Antibody Fv variants against the toxin RelE

A lysine on one of the target's helices stood out at this site, held between acidic side chains of the starting antibody and beside a patch of leucine and valine. The target was the addiction module toxin RelE from an Anaerolineae bacterium, possibly a single domain of it. Every structure and outcome here was predicted by computation, and none was tested experimentally.

Target sequence: MSYKVVLASSFKKCVKRLKKRYPRVNKDVTEVVHELVIDPTIGAVIPGGEGTRKIRVRNSDAGKGKRGGYRLIYFVSEGREPLIYLLLLYSKADQSDVTQQELSALLAEISGDLEA

Starting Fv: VH: EVQLQQPGPVLVKPGASVRMSCKASGYTFTKHNINWVKQSHGKSLEWIGIIYTKSGEAKYNQKFKGKATLTVDTSSSTAYMELNSLTSEDSAVYYCTRNMRFPGSQIILDYWGQGTSVTVSS VL: DVVLTQTPLSLPVNIGDQASISCKSTKSKLKNPRSGEPDWYLQKPGQSPQLLIYLDLFQASGVPDRFSGSGSGTDFTLKISRVEAEDLGVYYCFQDGPTPTFGSGTKLEIK

The predicted pose of the binder on its target:
């Protein structure tokens, strides 16, 4: 199944902010997105996240190996057009987890697409 | 090194047909689709269509249905475009361009041929 | 039908200037970002187009970090933080949609 990638507004804002500190963030994200297009189920389902998934992204600009990496929050739509929505990106240095309220807001951002 | 080789300029008469090639090298041909793009002199770029190199199926911009025919020969790693019933409006540079594998069905054009200039003489 | 309008049509700059090129689409149906996130291509004089940015955000291989995309909805911008001589040419935005469409083009040229 061929997936198309959809960038949520919140995701784009996060990447823009992170790029100021981590110049290679776009390349790091691209590597994981290539894997997601092949198998979108490789990220862990977030409990209570209404189908959202979380996957680890290497931070190639961090000096402390993979422990200072990013987390990518995404949603897979299997409808008539298979889509992968990239919802949120954060550094583990800035944020340890994502709340259910944050997840609901991200899903509301794309809810018009999901109802079709 | 990824390369898409296209023939040099061609001069054709109105009403004729032309078939142009796009020879791919430096990658696995069937892992990437091929798109075709028209550039008229002094004008923007127009997407003509995509040929799915693994299946041989094509999809076209509605404007070019009936005008263009896209085919592939996987044994020679070559894509082809035929333009029929040529008029002066078909005079342009025609590019073949490779679709980035990553999105599958998303059209992202990561490598381009040098283009074939087609001139339809009056 | 989607029309991509780029402004300005011509952008004269000095080497070292920052440059911004706008791409606006006439259609934004729902929050379908596929119709909104452009790719950006540069066509240098006498050359074929080359991919710079895809899906508004991702740099193609070998593209310098001075190129960046931004925007949302129907309004997108390509920025060049410090223009170099090799950046001169015509820039096109492109959207994948029901009919994939190129923008009208913006010529970046020396003052």
């Amino acid at each position: 199944m061929s997936y198309k990638v959809v960038l949520a507004s919140s995701f784009k804002k996060c990447v823009k902010r992170l790029k100021k500190r981590y110049p290679r963030v776009n390349k790091d994200v691209t590597e994981v997105v290539h894997e997601l297009v092949i198998d979108p189920t490789i990220g862990a389902v977030i409990p209570g996240g209404e189908g959202t998934r979380k996957i680890r992204v290497r931070n190639s600009d961090a000096g402390k190996g993979k422990r200072g990496g990013y987390r990518l929050i995404y949603f897979v739509s299997e409808g008539r057009e298979p889509l992968i929505y990239l919802l949120l990106l954060y550094s583990k240095a800035d944020q340890s987890d994502v709340t259910q309220q944050e997840l609901s807001a991200l899903l509301a951002e794309i809810s018009g697409d999901l109802e079709a | 090194e990824v390369q898409l080789q296209q023939p040099g300029p061609v001069l054709v008469k109105p009403g004729a047909s032309v078939r142009m090639s796009c020879k791919a090298s430096g990658y696995t041909f069937t892992k990437h689709n091929i798109n075709w793009v028209k550039q008229s002199h002094g004008k923007s770029l127009e997407w003509i269509g995509i040929i799915y190199t693994k299946s041989g199926e094509a999809k076209y911009n509605q404007k070019f249905k009936g005008k263009a025919t896209l085919t592939v020969d996987t044994s020679s790693s070559t894509a082809y475009m035929e333009l029929n019933s040529l008029t002066s409006e078909d005079s342009a540079v025609y590019y073949c361009t490779r679709n980035m594998r990553f999105p599958g069905s998303q059209i992202i054009l990561d490598y381009w041929g040098q283009g074939t200039s087609v001139t339809v003489s009056s | 039908d989607v029309v991509l309008t780029q402004t300005p049509l011509s952008l004269p700059v000095n080497i070292g200037d920052q440059a911004s090129i706008s791409c606006k689409s006439t259609k934004s149906k729902l929050k379908n970002p596929r119709s909104g996130e452009p790719d950006w291509y540069l066509q240098k004089p006498g050359q074929s187009p080359q991919l710079l940015i895809y899906l508004d955000l991702f740099q193609a291989s070998g593209v310098p970090d001075r190129f960046s995309g931004s925007g949302s909805g129907t309004d997108f911008t390509l920025k060049i933080s410090r223009v170099e001589a090799e950046d001169l040419g015509v820039y096109y935005c492109f959207q994948d949609g029901p009919t994939p469409t190129f923008g009208s083009g913006t010529k970046l040229e020396i003052k």

Numbering runs sequentially along each chain. Binder residues are marked VH or VL, and all others belong to the target. At the start, VL E37 and VL D56 formed salt bridges with that lysine, K12. VL CDR-L2 lay against L7, V15 and V29, while VH CDR-H3 reached the strand residues K4 and V5 and the helix residues V33 and H34. Each trial was compared with the parent, the best design up to that point.

1. VH F102E put an acid in place of a CDR-H3 phenylalanine that rested on V33 and H34. Predicted affinity stayed about level, and the parent was kept. The glutamate found no lasting partner. VL Y54 gained a hydrogen bond to H34, VL L55 met V5 and VL F58 met T30, while the salt bridge from VL D56 to K12 disappeared. The new contacts may have offset the losses.

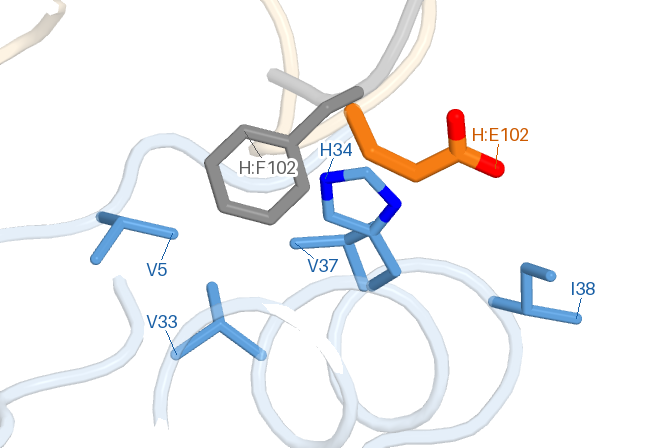
VH F102E near target V33, H34 and V37, with the old side chain gray, the new one orange and target residues blue. Dashes in these pictures mark polar contacts in a single prediction; the description keeps to bonds found in a majority of the models.

2. VL L30N replaced a CDR-L1 leucine that only grazed G112 and D113. Predicted binding was essentially unchanged, so the parent stayed. The asparagine made no consistent contact, and the leucine had probably contributed little.

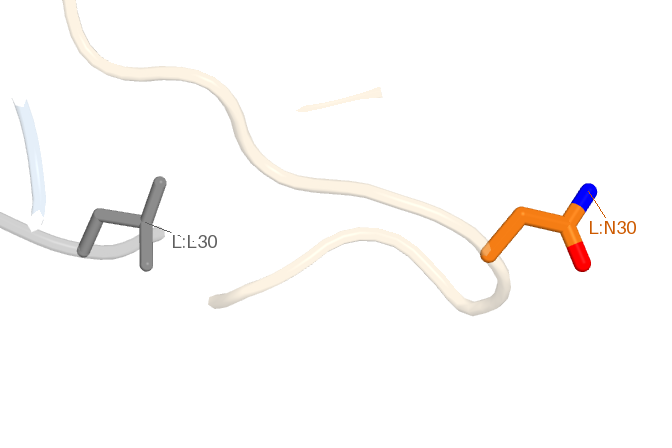
VL L30N, with the old binder overlaid on the new pose and no target residue near enough to draw.

3. VH F102K exchanged the ring lying on V33 and H34 for a positive charge. This was a predicted loss and was dropped. The variant could not be placed reliably on the target. Since glutamate had been tolerated, losing the ring was unlikely to be the whole cause. An added positive charge may suit this lysine-rich target poorly, though no contact showed it.

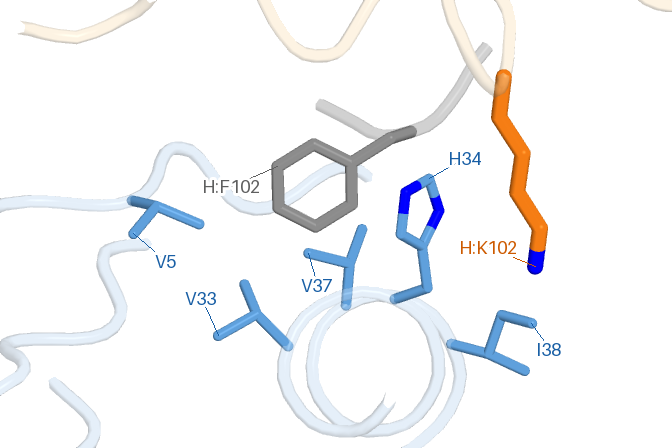
VH F102K overlaid on the earlier design's pose, near target V33, H34 and V37.

4. VL D56W put tryptophan at the CDR-L2 aspartate that paired with K12. The change was predicted to weaken binding and was not kept. No dependable binding geometry emerged. The same salt bridge had vanished in trial 1 without a net cost, so the bulk of the tryptophan may have mattered along with the missing charge.

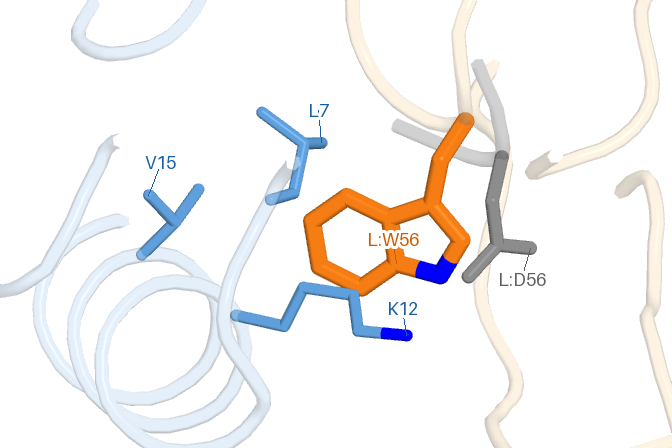
VL D56W beside target L7, K12 and V15.

5. VL F58I swapped the CDR-L2 ring that lay against L7 and V29 for a smaller, branched hydrophobe. The variant was a poorer predicted binder and was set aside. Its placement was uncertain. Hydrophobicity alone seemed insufficient here, perhaps because isoleucine could not span the gap between the strand and the helix.

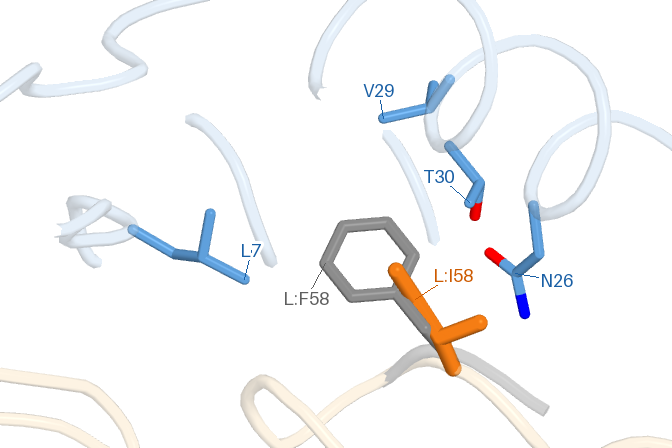
VL F58I among target L7, N26, V29 and T30.

6. VL F58T placed a small polar residue at the same contact with L7 and V29. Predicted affinity fell, and the phenylalanine was retained. The threonine touched T30 and hydrogen bonded to it, and the binder shifted. VH P103 reached I38, VL E37 bonded to the L7 backbone and VL Y54 settled on T30, but VL L57 left V15 and VL R34 left K4. The new contacts apparently did not repay the lost hydrophobic packing.

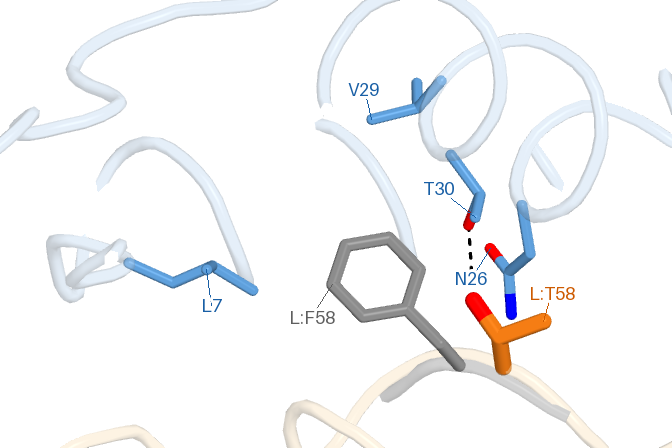
VL F58T with target L7, N26, V29 and T30.

7. VL L57Q introduced an amide at a CDR-L2 leucine that nestled against L7 and V15 and hydrogen bonded through its backbone to N26. A large predicted loss ruled it out. No trustworthy complex was obtained. Burying a polar group against these nonpolar residues would probably cost it its water without supplying a replacement partner.

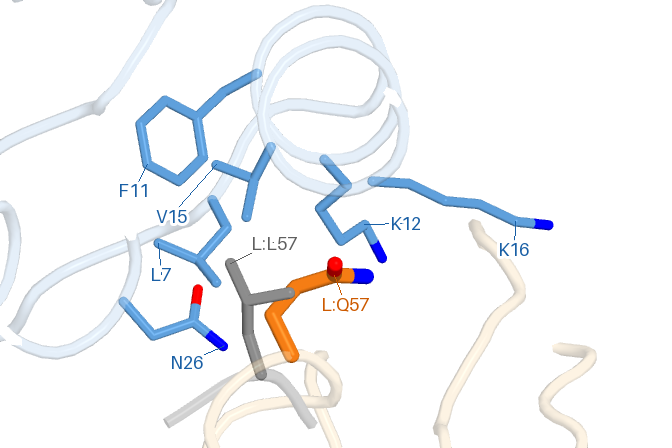
VL L57Q facing target L7, F11, V15 and N26.

8. VH F102A cut the side chain that contacted V33 and H34 back to a methyl group. It was expected neither to help nor to hurt, and the parent stood. The alanine had no stable contact. VL Y54 again bonded to H34, while VL D56 and VL G71 lost their links to K12. As in trial 1, the phenylalanine appeared dispensable.

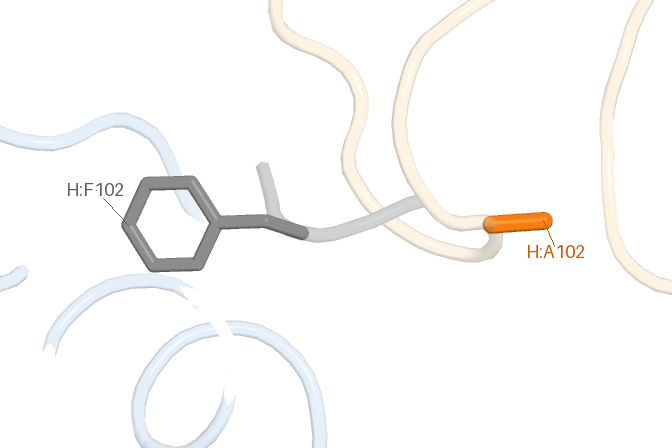
VH F102A, with the old binder overlaid on the new pose and no target residue within drawing range.

9. VL Y54L changed a framework tyrosine that just brushed T30. Predicted affinity dropped, so the tyrosine stayed. The variant had no well-defined position on the target. So faint a contact did not explain the loss, although the tyrosine may have supported the neighboring CDR-L2.

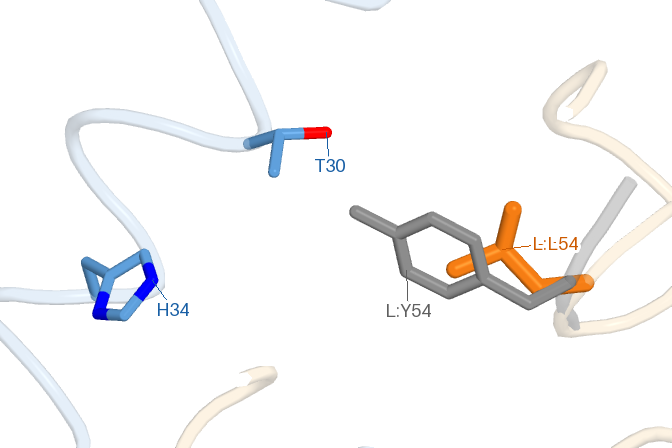
VL Y54L near target T30 and H34.

10. VL L57I moved the branch point of the side chain that sat on L7 and V15, at the residue whose backbone bonded to N26. This was a predicted gain, and the variant became the parent. The isoleucine kept L7 and V15 and also reached F11 and K12, suggesting a fuller fit to the hydrophobic patch. Elsewhere, VL R34 no longer lay close to the like charge of K4, which may also have helped.

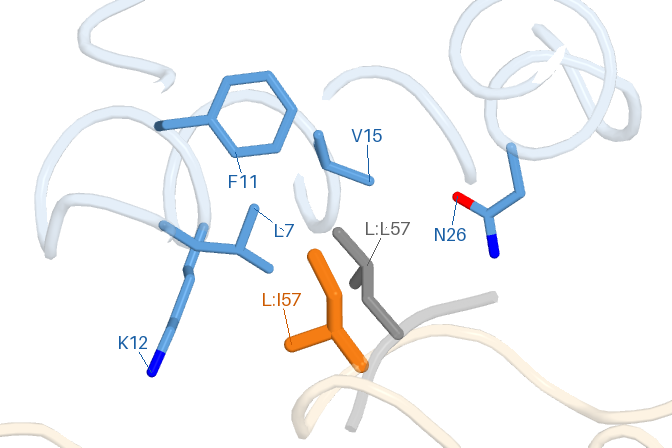
VL L57I against target L7, F11, K12 and V15.

11. VL I57D put a carboxylate where the isoleucine touched L7, F11, K12 and V15. The change was predicted to weaken binding severely and was discarded. No reliable arrangement was found. Even with K12 nearby, the position seemed to need a nonpolar side chain, in agreement with the glutamine result.

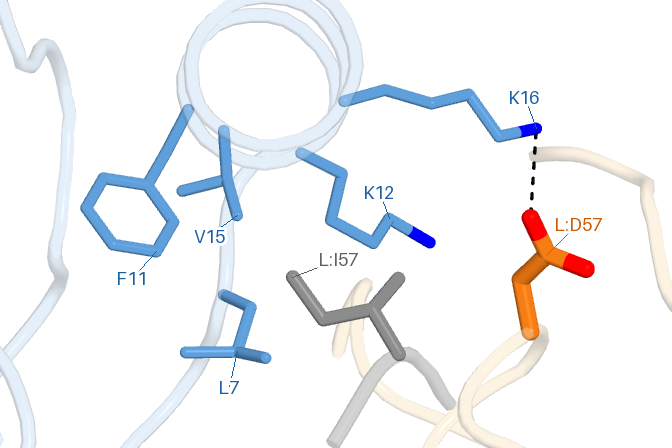
VL I57D with target L7, F11, K12 and V15.

12. VL N32S shortened a CDR-L1 asparagine that had no regular contact with the target. Predicted affinity barely moved, and the parent was unchanged. The serine likewise found no partner, probably being too short to reach one. VH S105 lost a backbone hydrogen bond with Y3 and VH Q106 lost its packing on V5, at no evident cost.

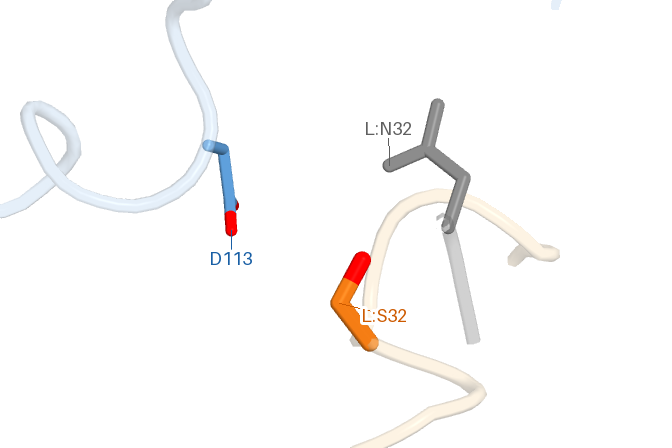
VL N32S near target D113, with the old binder overlaid on the new pose.

13. VH Q106F replaced the CDR-H3 glutamine that lay along K4 and V5 and hydrogen bonded to the V5 backbone. The result was a much poorer predicted binder, which was rejected. Its binding mode was unresolved. Phenylalanine cannot make that side-chain hydrogen bond, and its ring may also have crowded the strand.

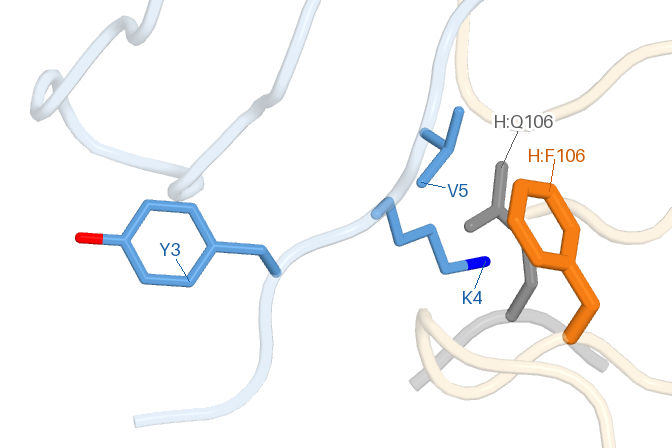
VH Q106F beside target Y3, K4 and V5.

14. VH F102Y added a hydroxyl to the ring, which in the current parent contacted T30, V33 and H34. Predicted affinity rose, and the change was carried forward. The tyrosine lay against I38, farther along the helix. A ring with a polar tip may suit this spot, but no new hydrogen bond appeared, and the contacts did not clearly account for the gain.

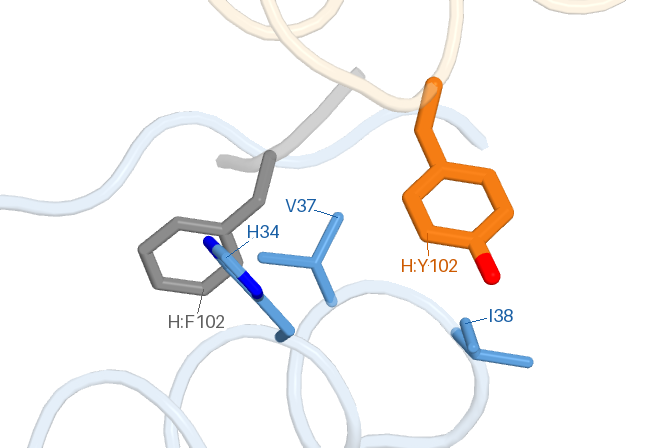
VH F102Y near target H34, V37 and I38, with the old binder overlaid on the new pose.

15. VL N32Y put a large aromatic residue at the CDR-L1 asparagine, which still had no lasting contact. It was predicted to strengthen binding and gave the new parent. The tyrosine packed against R80, E81 and A116. VL R34 gained backbone hydrogen bonds to K4 and E81 and met V6, while VL F58 left L7 and VL D96 lost its salt bridge with K4. The ring probably bridged a gap that asparagine and serine could not, steadying the loop.

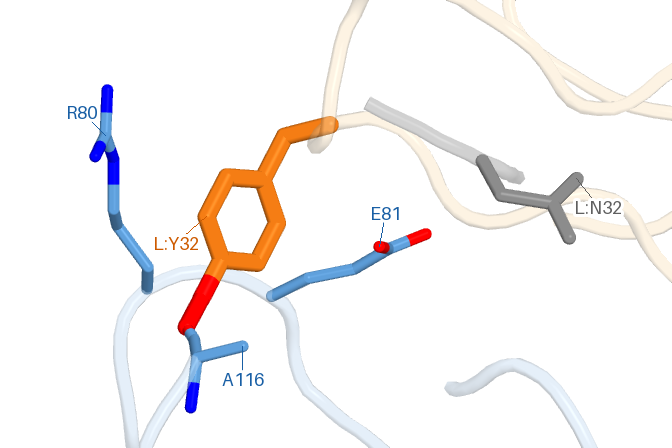
VL N32Y against target R80, E81 and A116.

16. VH Q106N removed a methylene from the glutamine that touched K4 and bonded to the V5 backbone. This was expected to hurt binding and was not adopted. The asparagine preserved both interactions. VH S105 gained a hydrogen bond to the Y3 backbone, and the VL F58 contact with L7 and VL D96 salt bridge with K4 returned. However, VL Y32 left E81, and VL R34 lost its backbone bonds to K4 and E81. The shorter reach may have drawn the binder into a position less suited to CDR-L1.

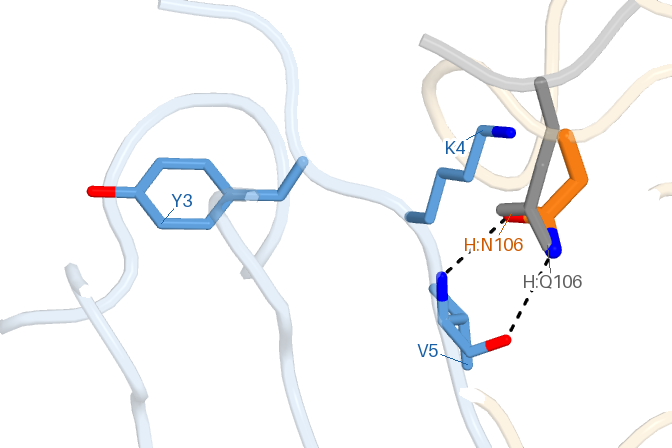
VH Q106N alongside target Y3, K4 and V5.

17. VH S105G removed the side chain of a CDR-H3 serine that touched S2 and made backbone hydrogen bonds with S2 and Y3. Predicted binding held about even, so the serine remained. The glycine only skimmed S2, Y3 and V37, which suggested that these contacts near the target's N terminus added little.

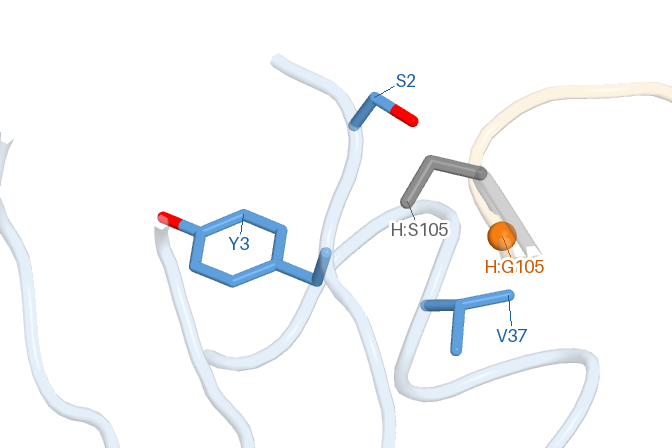
VH S105G near target S2, Y3 and V37, with the old binder overlaid on the new pose.

The best design was the one from trial 15, carrying VH F102Y + VL N32Y + VL L57I. It showed a large predicted gain over the start, with a confidently modelled interface. In this final model, VH Y102 rested on H34 and V37, and VL I57 lay on L7 and V15 with a backbone hydrogen bond to N26. VL R34 also formed a salt bridge with D113.

Final Fv: VH: EVQLQQPGPVLVKPGASVRMSCKASGYTFTKHNINWVKQSHGKSLEWIGIIYTKSGEAKYNQKFKGKATLTVDTSSSTAYMELNSLTSEDSAVYYCTRNMRYPGSQIILDYWGQGTSVTVSS VL: DVVLTQTPLSLPVNIGDQASISCKSTKSKLKYPRSGEPDWYLQKPGQSPQLLIYLDIFQASGVPDRFSGSGSGTDFTLKISRVEAEDLGVYYCFQDGPTPTFGSGTKLEIK

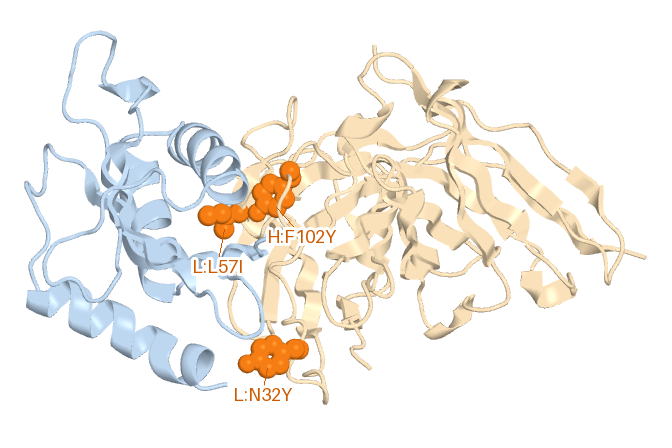
The whole final complex, with the target pale blue, the binder pale orange and side chains that differ from the start as orange spheres.

The predictions favored an interface built on CDR-L2, with a branched hydrophobe at VL 57, preferably isoleucine, covering L7 and V15. Beside it they favored phenylalanine at VL 58 against V29, tyrosine at VL 54 by T30, and aspartate at VL 56 facing K12. Along the target strand, glutamine at VH 106 seemed to offer the best length and chemistry for bonding to the V5 backbone. Tyrosines extended the interface, at VL 32 toward R80, E81 and A116 and at VH 102 along the helix bearing H34. VL 30 and VH 105 each tolerated the one change tried. The predictions argued most strongly against polar or charged residues at VL 57 and phenylalanine at VH 106. They also disfavored smaller residues at VL 54, VL 58 and VH 106, tryptophan at VL 56 and lysine at VH 102.